Side-chain swaps in a minibinder for ribosomal RNA small subunit methyltransferase G from Porphyromonas

Target: MPITPTTTPTEQLDRLLRQFPALSPTATQQLTALYPLYREWNARINVISRRDIDNLYLHHVMHSLALAWLLPDEPTSFTIADVGCGGGFPSIPLAILFPQYQFLLIDSIAKKLHVAQSIADEIGLTNVSTHHTRVESCDLCCDYVVSRAAMPLELLHKYTQHMLHGSTAPRTGIYCLKGGDLSEEIAQAGVTAQLTAISTLADYPDYYQDKWIVYVAKQGKRTN

Starting binder: ESLRSLAPRALRRFLDVNRISPEELRRRGRIITIIVIPNDDGGVTIVVTVEPNRRRRRFRRRR

Predicted complex (target, then binder):
Amino acid sequence: MPITPTTTPTEQLDRLLRQFPALSPTATQQLTALYPLYREWNARINVISRRDIDNLYLHHVMHSLALAWLLPDEPTSFTIADVGCGGGFPSIPLAILFPQYQFLLIDSIAKKLHVAQSIADEIGLTNVSTHHTRVESCDLCCDYVVSRAAMPLELLHKYTQHMLHGSTAPRTGIYCLKGGDLSEEIAQAGVTAQLTAISTLADYPDYYQDKWIVYVAKQGKRTN
Amino acid sequence: ESLRSLAPRALRRFLDVNRISPEELRRRGRIITIIVIPNDDGGVTIVVTVEPNRRRRRFRRRR
């Protein structure tokens, strides 16, 4: 049976906006437009489960914006690669919040990138580009990697080090959204990992009690 | 021994021992971080830090 949301998309958006009361009118309008746009696009190209589309703000936008509490917040224009971005998560919400940063949306599935690019265009984002490639073959350079994709941490680390190599930005590395029991995934990765609880960063619902931001520095050590 | 020889169950127990209670995970305005450091001897070092989320003040522009 489909999961019935306990709150409406409007109520979820109001909860989200209370976390960022100093947002520009432009950013507020862009966030507000996401639900009708993703609902329309998702009916044609499924980038969010039909059971979960009405939880867009609570489960996808608020999830993506958890990274805003740890990523640099500076006037400097950093470049952020979103590995396995799907229909634009976490990158589209982050690009709204950080118009000064450049976001490289990477996915191997062209239809999903088409949704992300179309939504970015419709809301007037100018700091997003889409890249249809496998990450391990990607020649792009960036200061930060973000990801919500299911890729294991070991592979995410292995496949993105070349992209981060030339960066001198502060705390260059991987900031990924993970949940559940991460013990095996961290052990397999064999690098220093910092797990930051999402549920305590701001007004997050209990849904986030098992959700973490996992940070790995650019040259986190591996021991053999 | 390398970190990869550490049994996943033993690592899970370390993370569980250092997990924050459900009550603590409902508190707001905090950055809670678990740092997992692989040691050269095949074990791990776990550091837990808790600090106020001062970035919330910057986003709110109040107080």

All structures and changes in binding described here were predicted by computer, and none was measured in the lab.

1. We began with the starting binder as the template and swapped Leu15 to Gln, Arg28 to Leu, Ile31 to Gln and Arg55 to Lys. Respectively, the old residues had touched target Ser183, Asp203, Leu201 and Trp69, with Arg55 also hydrogen-bonding to the target backbone. The design came out far behind in the prediction, with no reliable placement. Making two greasy contacts polar while removing the salt bridge to target Asp203 may have cost too much.

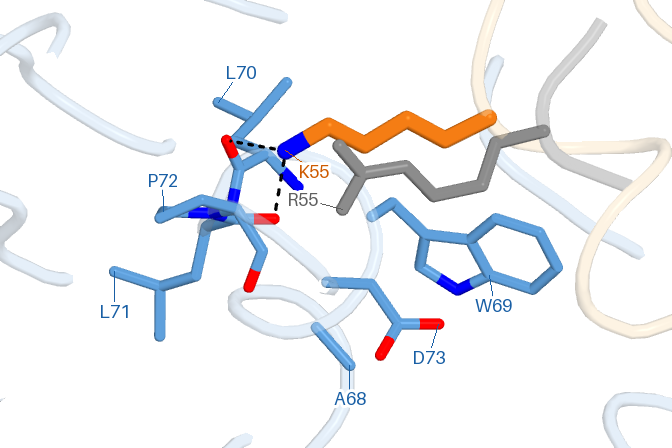
Arg55 to Lys near target Ala68, Trp69 and Leu71, with the old side chain gray, the new one orange and the target blue. Throughout, dashed lines are the polar contacts of just the one model drawn; some don't hold up in repeat predictions, and the text doesn't count them.

2. Next came Leu11 to Gln, Arg19 to Glu, Pro38 to Phe and Phe59 to Lys. Leu11 had rested on target Ser183, Ile186 and Ala187, Pro38 on Gly190 and Val191, and Phe59 on Phe20 and Trp69. Arg19 had no lasting partner. The set was predicted to be very damaging. Gln11 lost contact, Phe38 reached target Ile186, and Lys59 paired with target Asp73, probably poor compensation for an aromatic ring among aromatic neighbours.

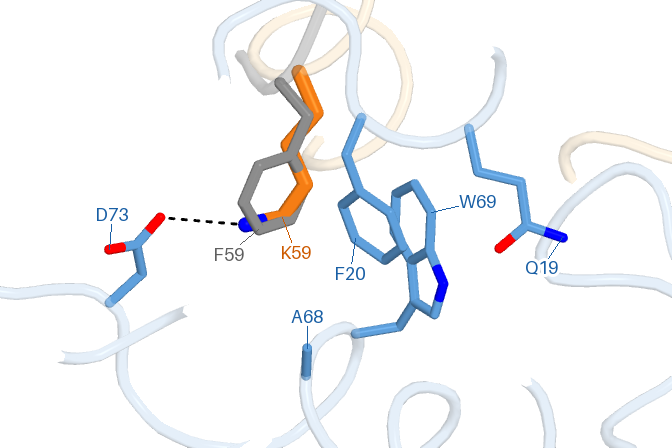
Phe59 to Lys beside target Phe20, Trp69 and Asp73.

3. This design combined Leu11 to Phe, Arg55 to Asn and Arg58 to Lys. Leu11 had faced the target helix around Ile186, Arg55 had bonded to the backbone of target Ala68 and Leu71, and Arg58 had grazed target Asp73. The swaps were predicted to impair binding. Asn55 kept both bonds and Lys58 made a salt bridge, but the binder shifted, putting Phe11 on target Thr200. Contacts lost in that move may have outweighed the gains.

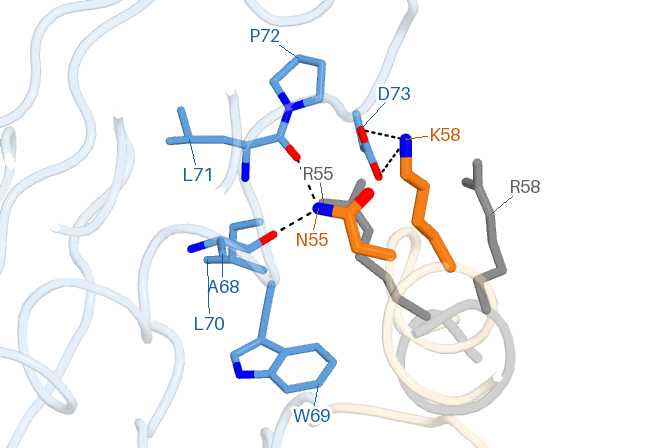
Arg55 to Asn and Arg58 to Lys near target Ala68, Trp69, Leu71 and Asp73.

4. We then tried Leu15 to Phe, Ile35 to Asn and Arg55 to Ala, at positions touching target Ser183, Gln194 and Trp69, respectively. The prediction put this design far behind, and its position was uncertain. Alanine's side chain cannot make hydrogen bonds, which offered one possible explanation.

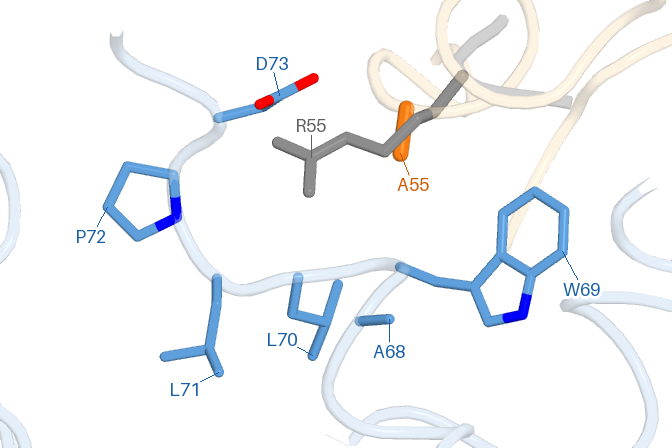
Arg55 to Ala near target Ala68, Trp69 and Leu71.

5. Here the swaps were Arg4 to Lys, Arg26 to Asn, Ile35 to Leu and Asn53 to Tyr. Both arginines had only brushed the target, Ile35 had leaned on target Gln194, and Asn53 had bonded to the backbone of target Leu201. Binding was predicted to be severely impaired. No dependable complex emerged, leaving the cause unclear.

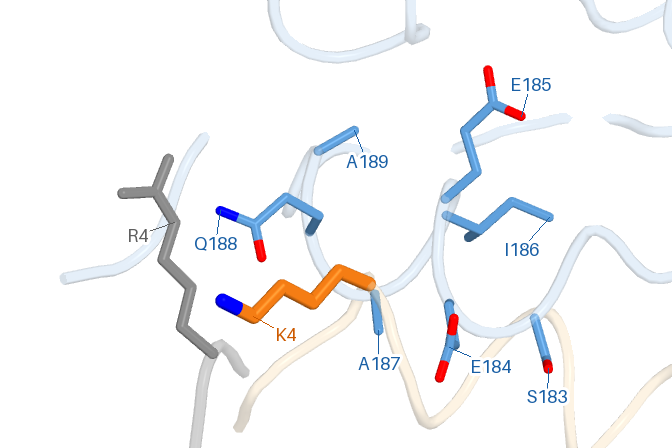
Arg4 to Lys, laid onto the template's pose, near target Ala187 and Gln188.

6. We swapped Leu3 to Asp, Glu24 to Met and Val36 to Ala. The first two had made only glancing contacts, whereas Val36, in the binder's first strand, had sat against target Ile186. This combination came out behind in the prediction. Ala36 kept its backbone bond to target Ala193 but no longer reached Ile186, suggesting that the side chain was too small.

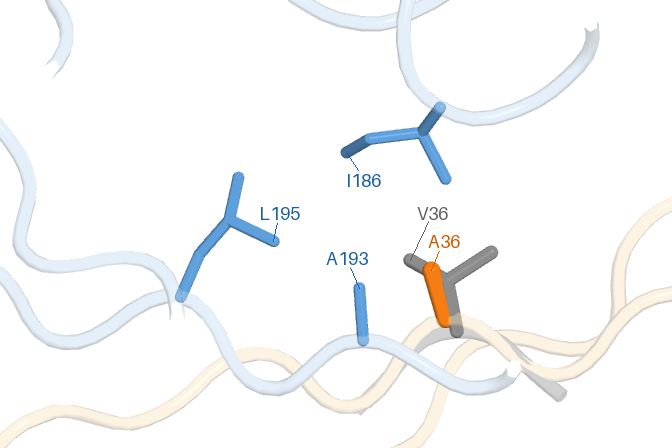
Val36 to Ala beside target Ile186, Ala193 and Leu195.

7. The next design carried Pro8 to Gln, Leu25 to Ile, Arg27 to Asp and Ile35 to Met. Pro8 had touched target Glu184 and Ile35 target Gln194, while Leu25 had bonded through its backbone to target Ser199 and Arg27 had skimmed Thr200. These swaps were predicted to be damaging. Met35 added target Thr192, but the other three positions lost contact as the binder moved, which probably mattered more.

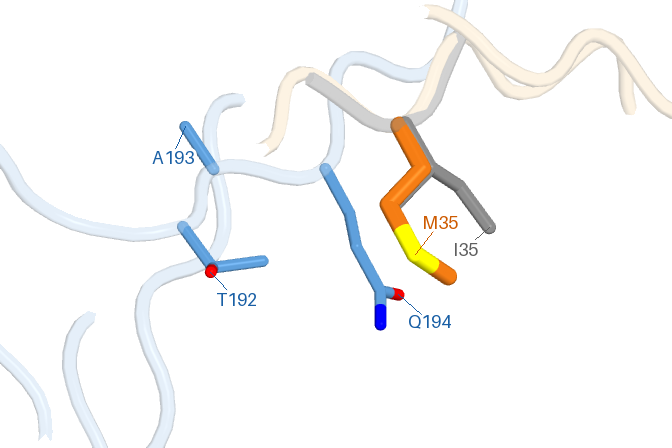
Ile35 to Met alongside target Thr192, Ala193 and Gln194.

8. Leu25 to Ile returned, now with Ile34 to Val and Arg56 to Glu. Leu25 had bonded to target Ser199, Ile34 had lain against Trp212, and Arg56 against Trp69 and Ala202. Again the predicted effect was to impair binding. The binder shifted, and Ile25 and Glu56 disengaged. Val34 kept its backbone bond to target Leu195 but lost Trp212, perhaps for want of one carbon.

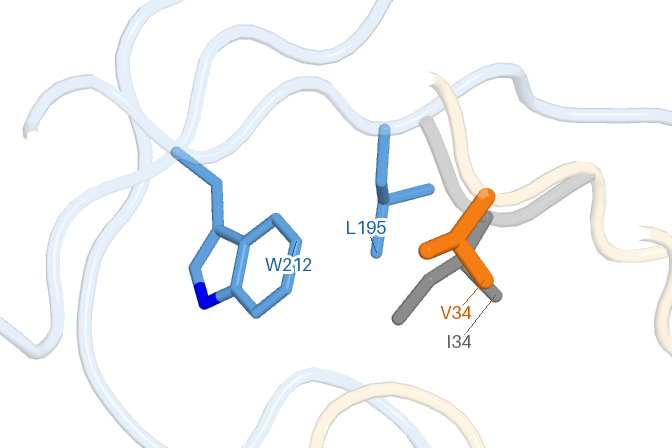
Ile34 to Val beside target Leu195 and Trp212.

9. We next combined Leu11 to Phe, Gly42 to Asn and Phe59 to Trp. Leu11 had lain by target Ile186 and Phe59 on target Phe20 and Trp69, while Gly42 had no steady contact. The design came out ahead in the prediction and became the template. Phe11 reached target Leu195 and Trp212, and Asn42 stayed free. Trp59 added target Ala68, Leu97 and Phe98, and hydrogen-bonded to the Ala68 backbone. Its larger ring plausibly filled this hydrophobic pocket better. Phe11 had also appeared in design 3, so it was no guarantee of a gain.

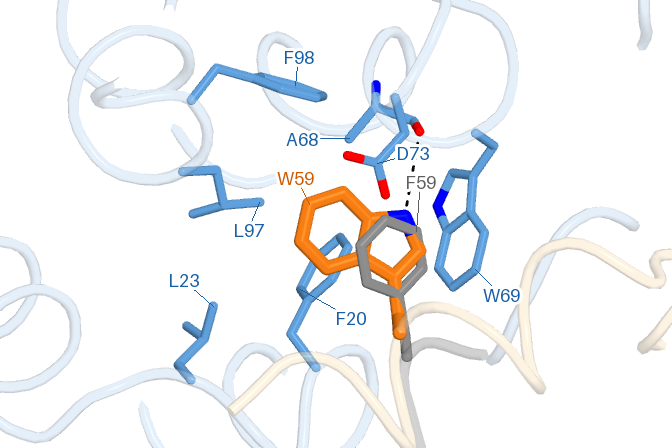
Phe59 to Trp among target Phe20, Ala68, Trp69, Leu97 and Phe98.

10. On this template we swapped Pro8 to His, Phe11 to His and Glu24 to Asn. Only Phe11 had made substantial contacts, with target Ser183, Leu195 and Trp212. The result was predicted to be highly damaging, and the binder could not be placed reliably. Histidine's polar ring may have suited that largely greasy patch poorly.

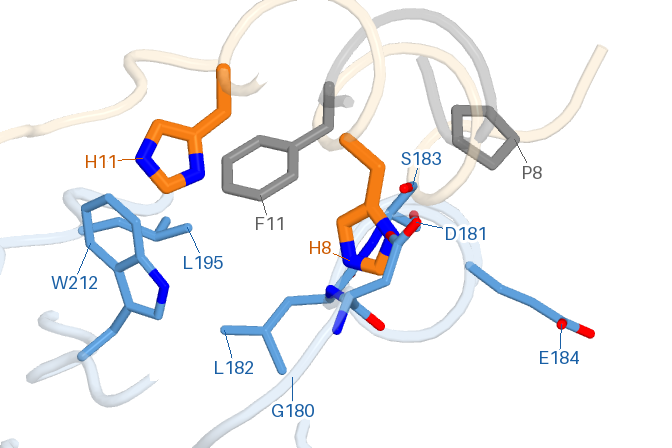
Phe11 to His and Pro8 to His, laid onto the template's pose, near target Asp181, Ser183, Leu195 and Trp212.

11. Then came Arg12 to Asp, Ile37 to Phe and Arg63 to Lys, at positions that had just brushed target Asp181, Thr192 and Ala22, respectively. In the prediction, this design fell behind. Phe37 settled on Thr192, Asp12 and Lys63 had no lasting contacts, and binder Arg55 lost its bond to target Leu71. Repulsion between Asp12 and target Asp181 may have contributed.

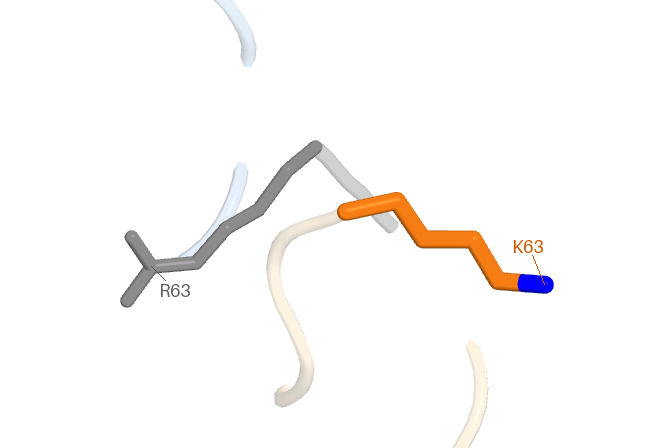
Arg63 to Lys, with the old binder laid onto the new pose and no target residue close enough to draw.

12. We tried Phe11 to Leu, Ile34 to Leu, Val36 to Arg and Arg56 to Ala. Phe11 and Ile34 had shared target Trp212, Val36 had touched target Ile186, and Arg56 target Trp69. Together they were predicted to impair binding greatly, with no trustworthy arrangement. A long, charged arginine against Ile186 was a likely suspect.

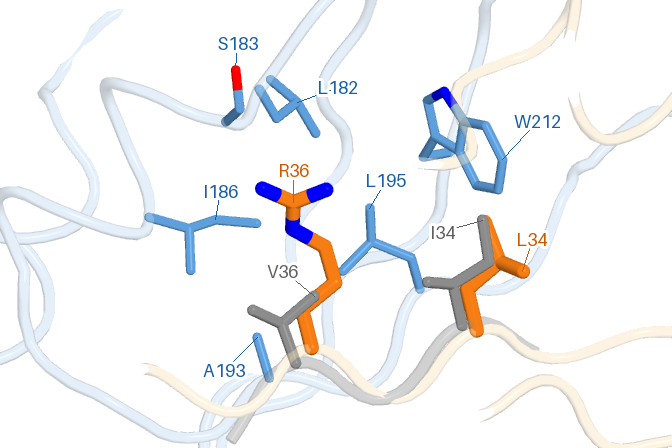
Val36 to Arg and Ile34 to Leu near target Ile186, Leu195 and Trp212.

13. This design brought together Ile35 to Glu, Arg54 to Pro, Arg55 to Asn and Arg56 to Ala. Ile35 had touched target Gln194 and Arg54 nothing consistently. Arg55 and Arg56 had both leaned on target Trp69, with Arg55 bonding to the nearby backbone. The set was predicted to be advantageous and became the template. The binder shifted: Glu35 met target Thr192, Pro54 stayed free, Ala56 grazed Trp69, and Asn55 bonded to the backbone of target Ala68, Trp69 and Leu71. Binder Leu6 also gained target Leu195. The compact amide may have suited this arrangement, but Asn55 and Ala56 had each appeared in a design that fell behind, so the credit belonged to the combination.

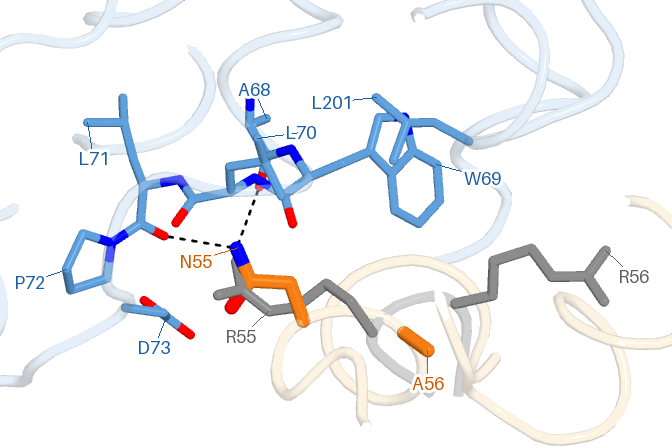
Arg55 to Asn and Arg56 to Ala near target Ala68, Trp69 and Leu71.

14. We then swapped Ser5 to Asp, Phe11 to Met, Trp59 to Arg and Arg61 to Leu. Ser5 and Arg61 had been marginal, Phe11 now lay on target Ala197, Thr200 and Trp212, and Trp59 filled the pocket by target Trp69. The design came out far behind in the prediction and had no convincing placement. As in design 2, a positive charge in that hydrophobic pocket was probably costly.

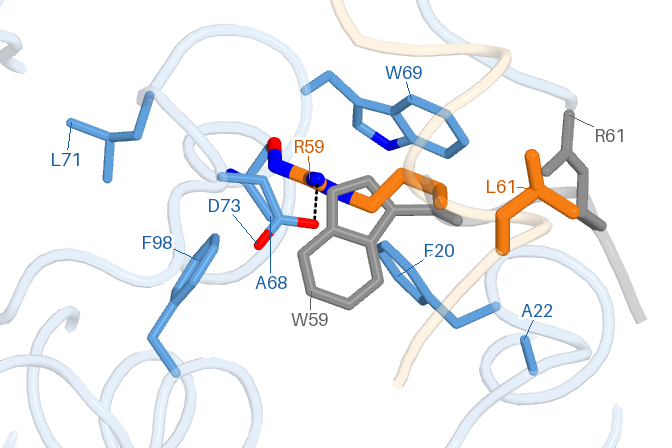
Trp59 to Arg and Arg61 to Leu near target Phe20, Ala22, Trp69 and Phe98.

15. Here we made Ile34 to Tyr, Val36 to Leu and Arg60 to Met. Ile34 had touched target Leu195 and Trp212, and Val36 target Ile186 and Leu195. Arg60 had rested on target Trp69 and bonded to the Leu201 backbone. These swaps were predicted to be very damaging. Most contacts survived, but Tyr34 lost its packing on Leu195, Met60 lost the hydrogen bond, and binder residues 6 to 8 lost contacts. Bulkier strand residues may have displaced that segment.

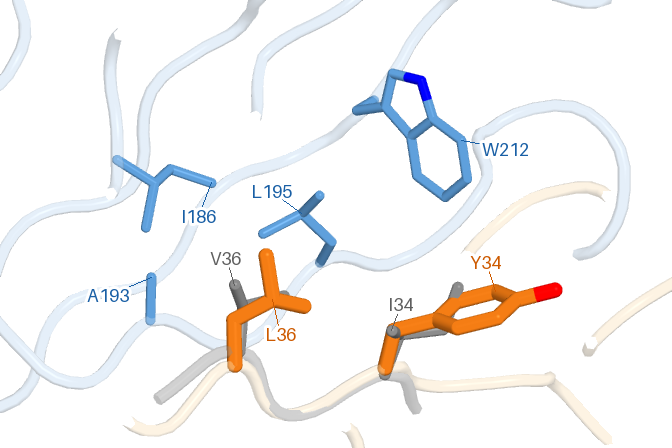
Val36 to Leu and Ile34 to Tyr near target Ile186, Leu195 and Trp212.

Design 13 was the best overall, far ahead of the start in the prediction and with a confidently modelled interface. It carried the swaps of designs 9 and 13: Phe11, Glu35, Asn42, Pro54, Asn55, Ala56 and Trp59.

Final binder: ESLRSLAPRAFRRFLDVNRISPEELRRRGRIITIEVIPNDDNGVTIVVTVEPNPNARRWRRRR

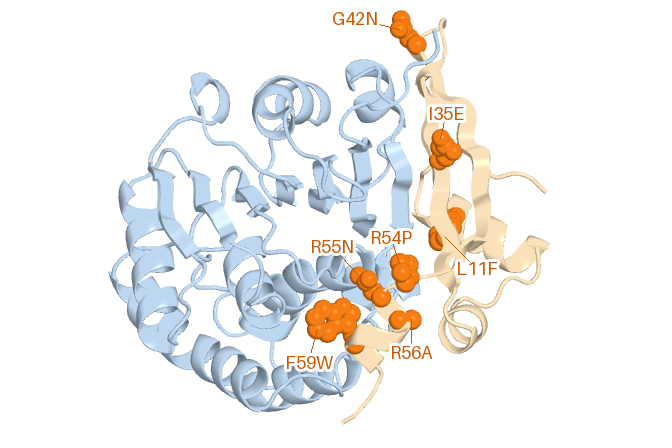
The final complex, with the target pale blue, the binder pale orange and the side chains that differ from the start as orange spheres.

Since no swap was tested alone, the lessons for individual positions remained inferences. The predictions favored a binder strand paired with the backbone of target Ala193 and Leu195, with Ile34 and Val36 covering Trp212, Leu195 and Ile186, and a hydrophobic ring at binder position 11 near target Trp212. At the second patch, they favored tryptophan at binder position 59 among target Phe20, Trp69, Leu97 and Phe98, and a hydrogen-bond donor such as asparagine at 55 facing the target backbone from Ala68 to Leu71. They disfavored designs with polar residues at 11, positive charges at 59, or smaller, bulkier or charged replacements at 34 and 36.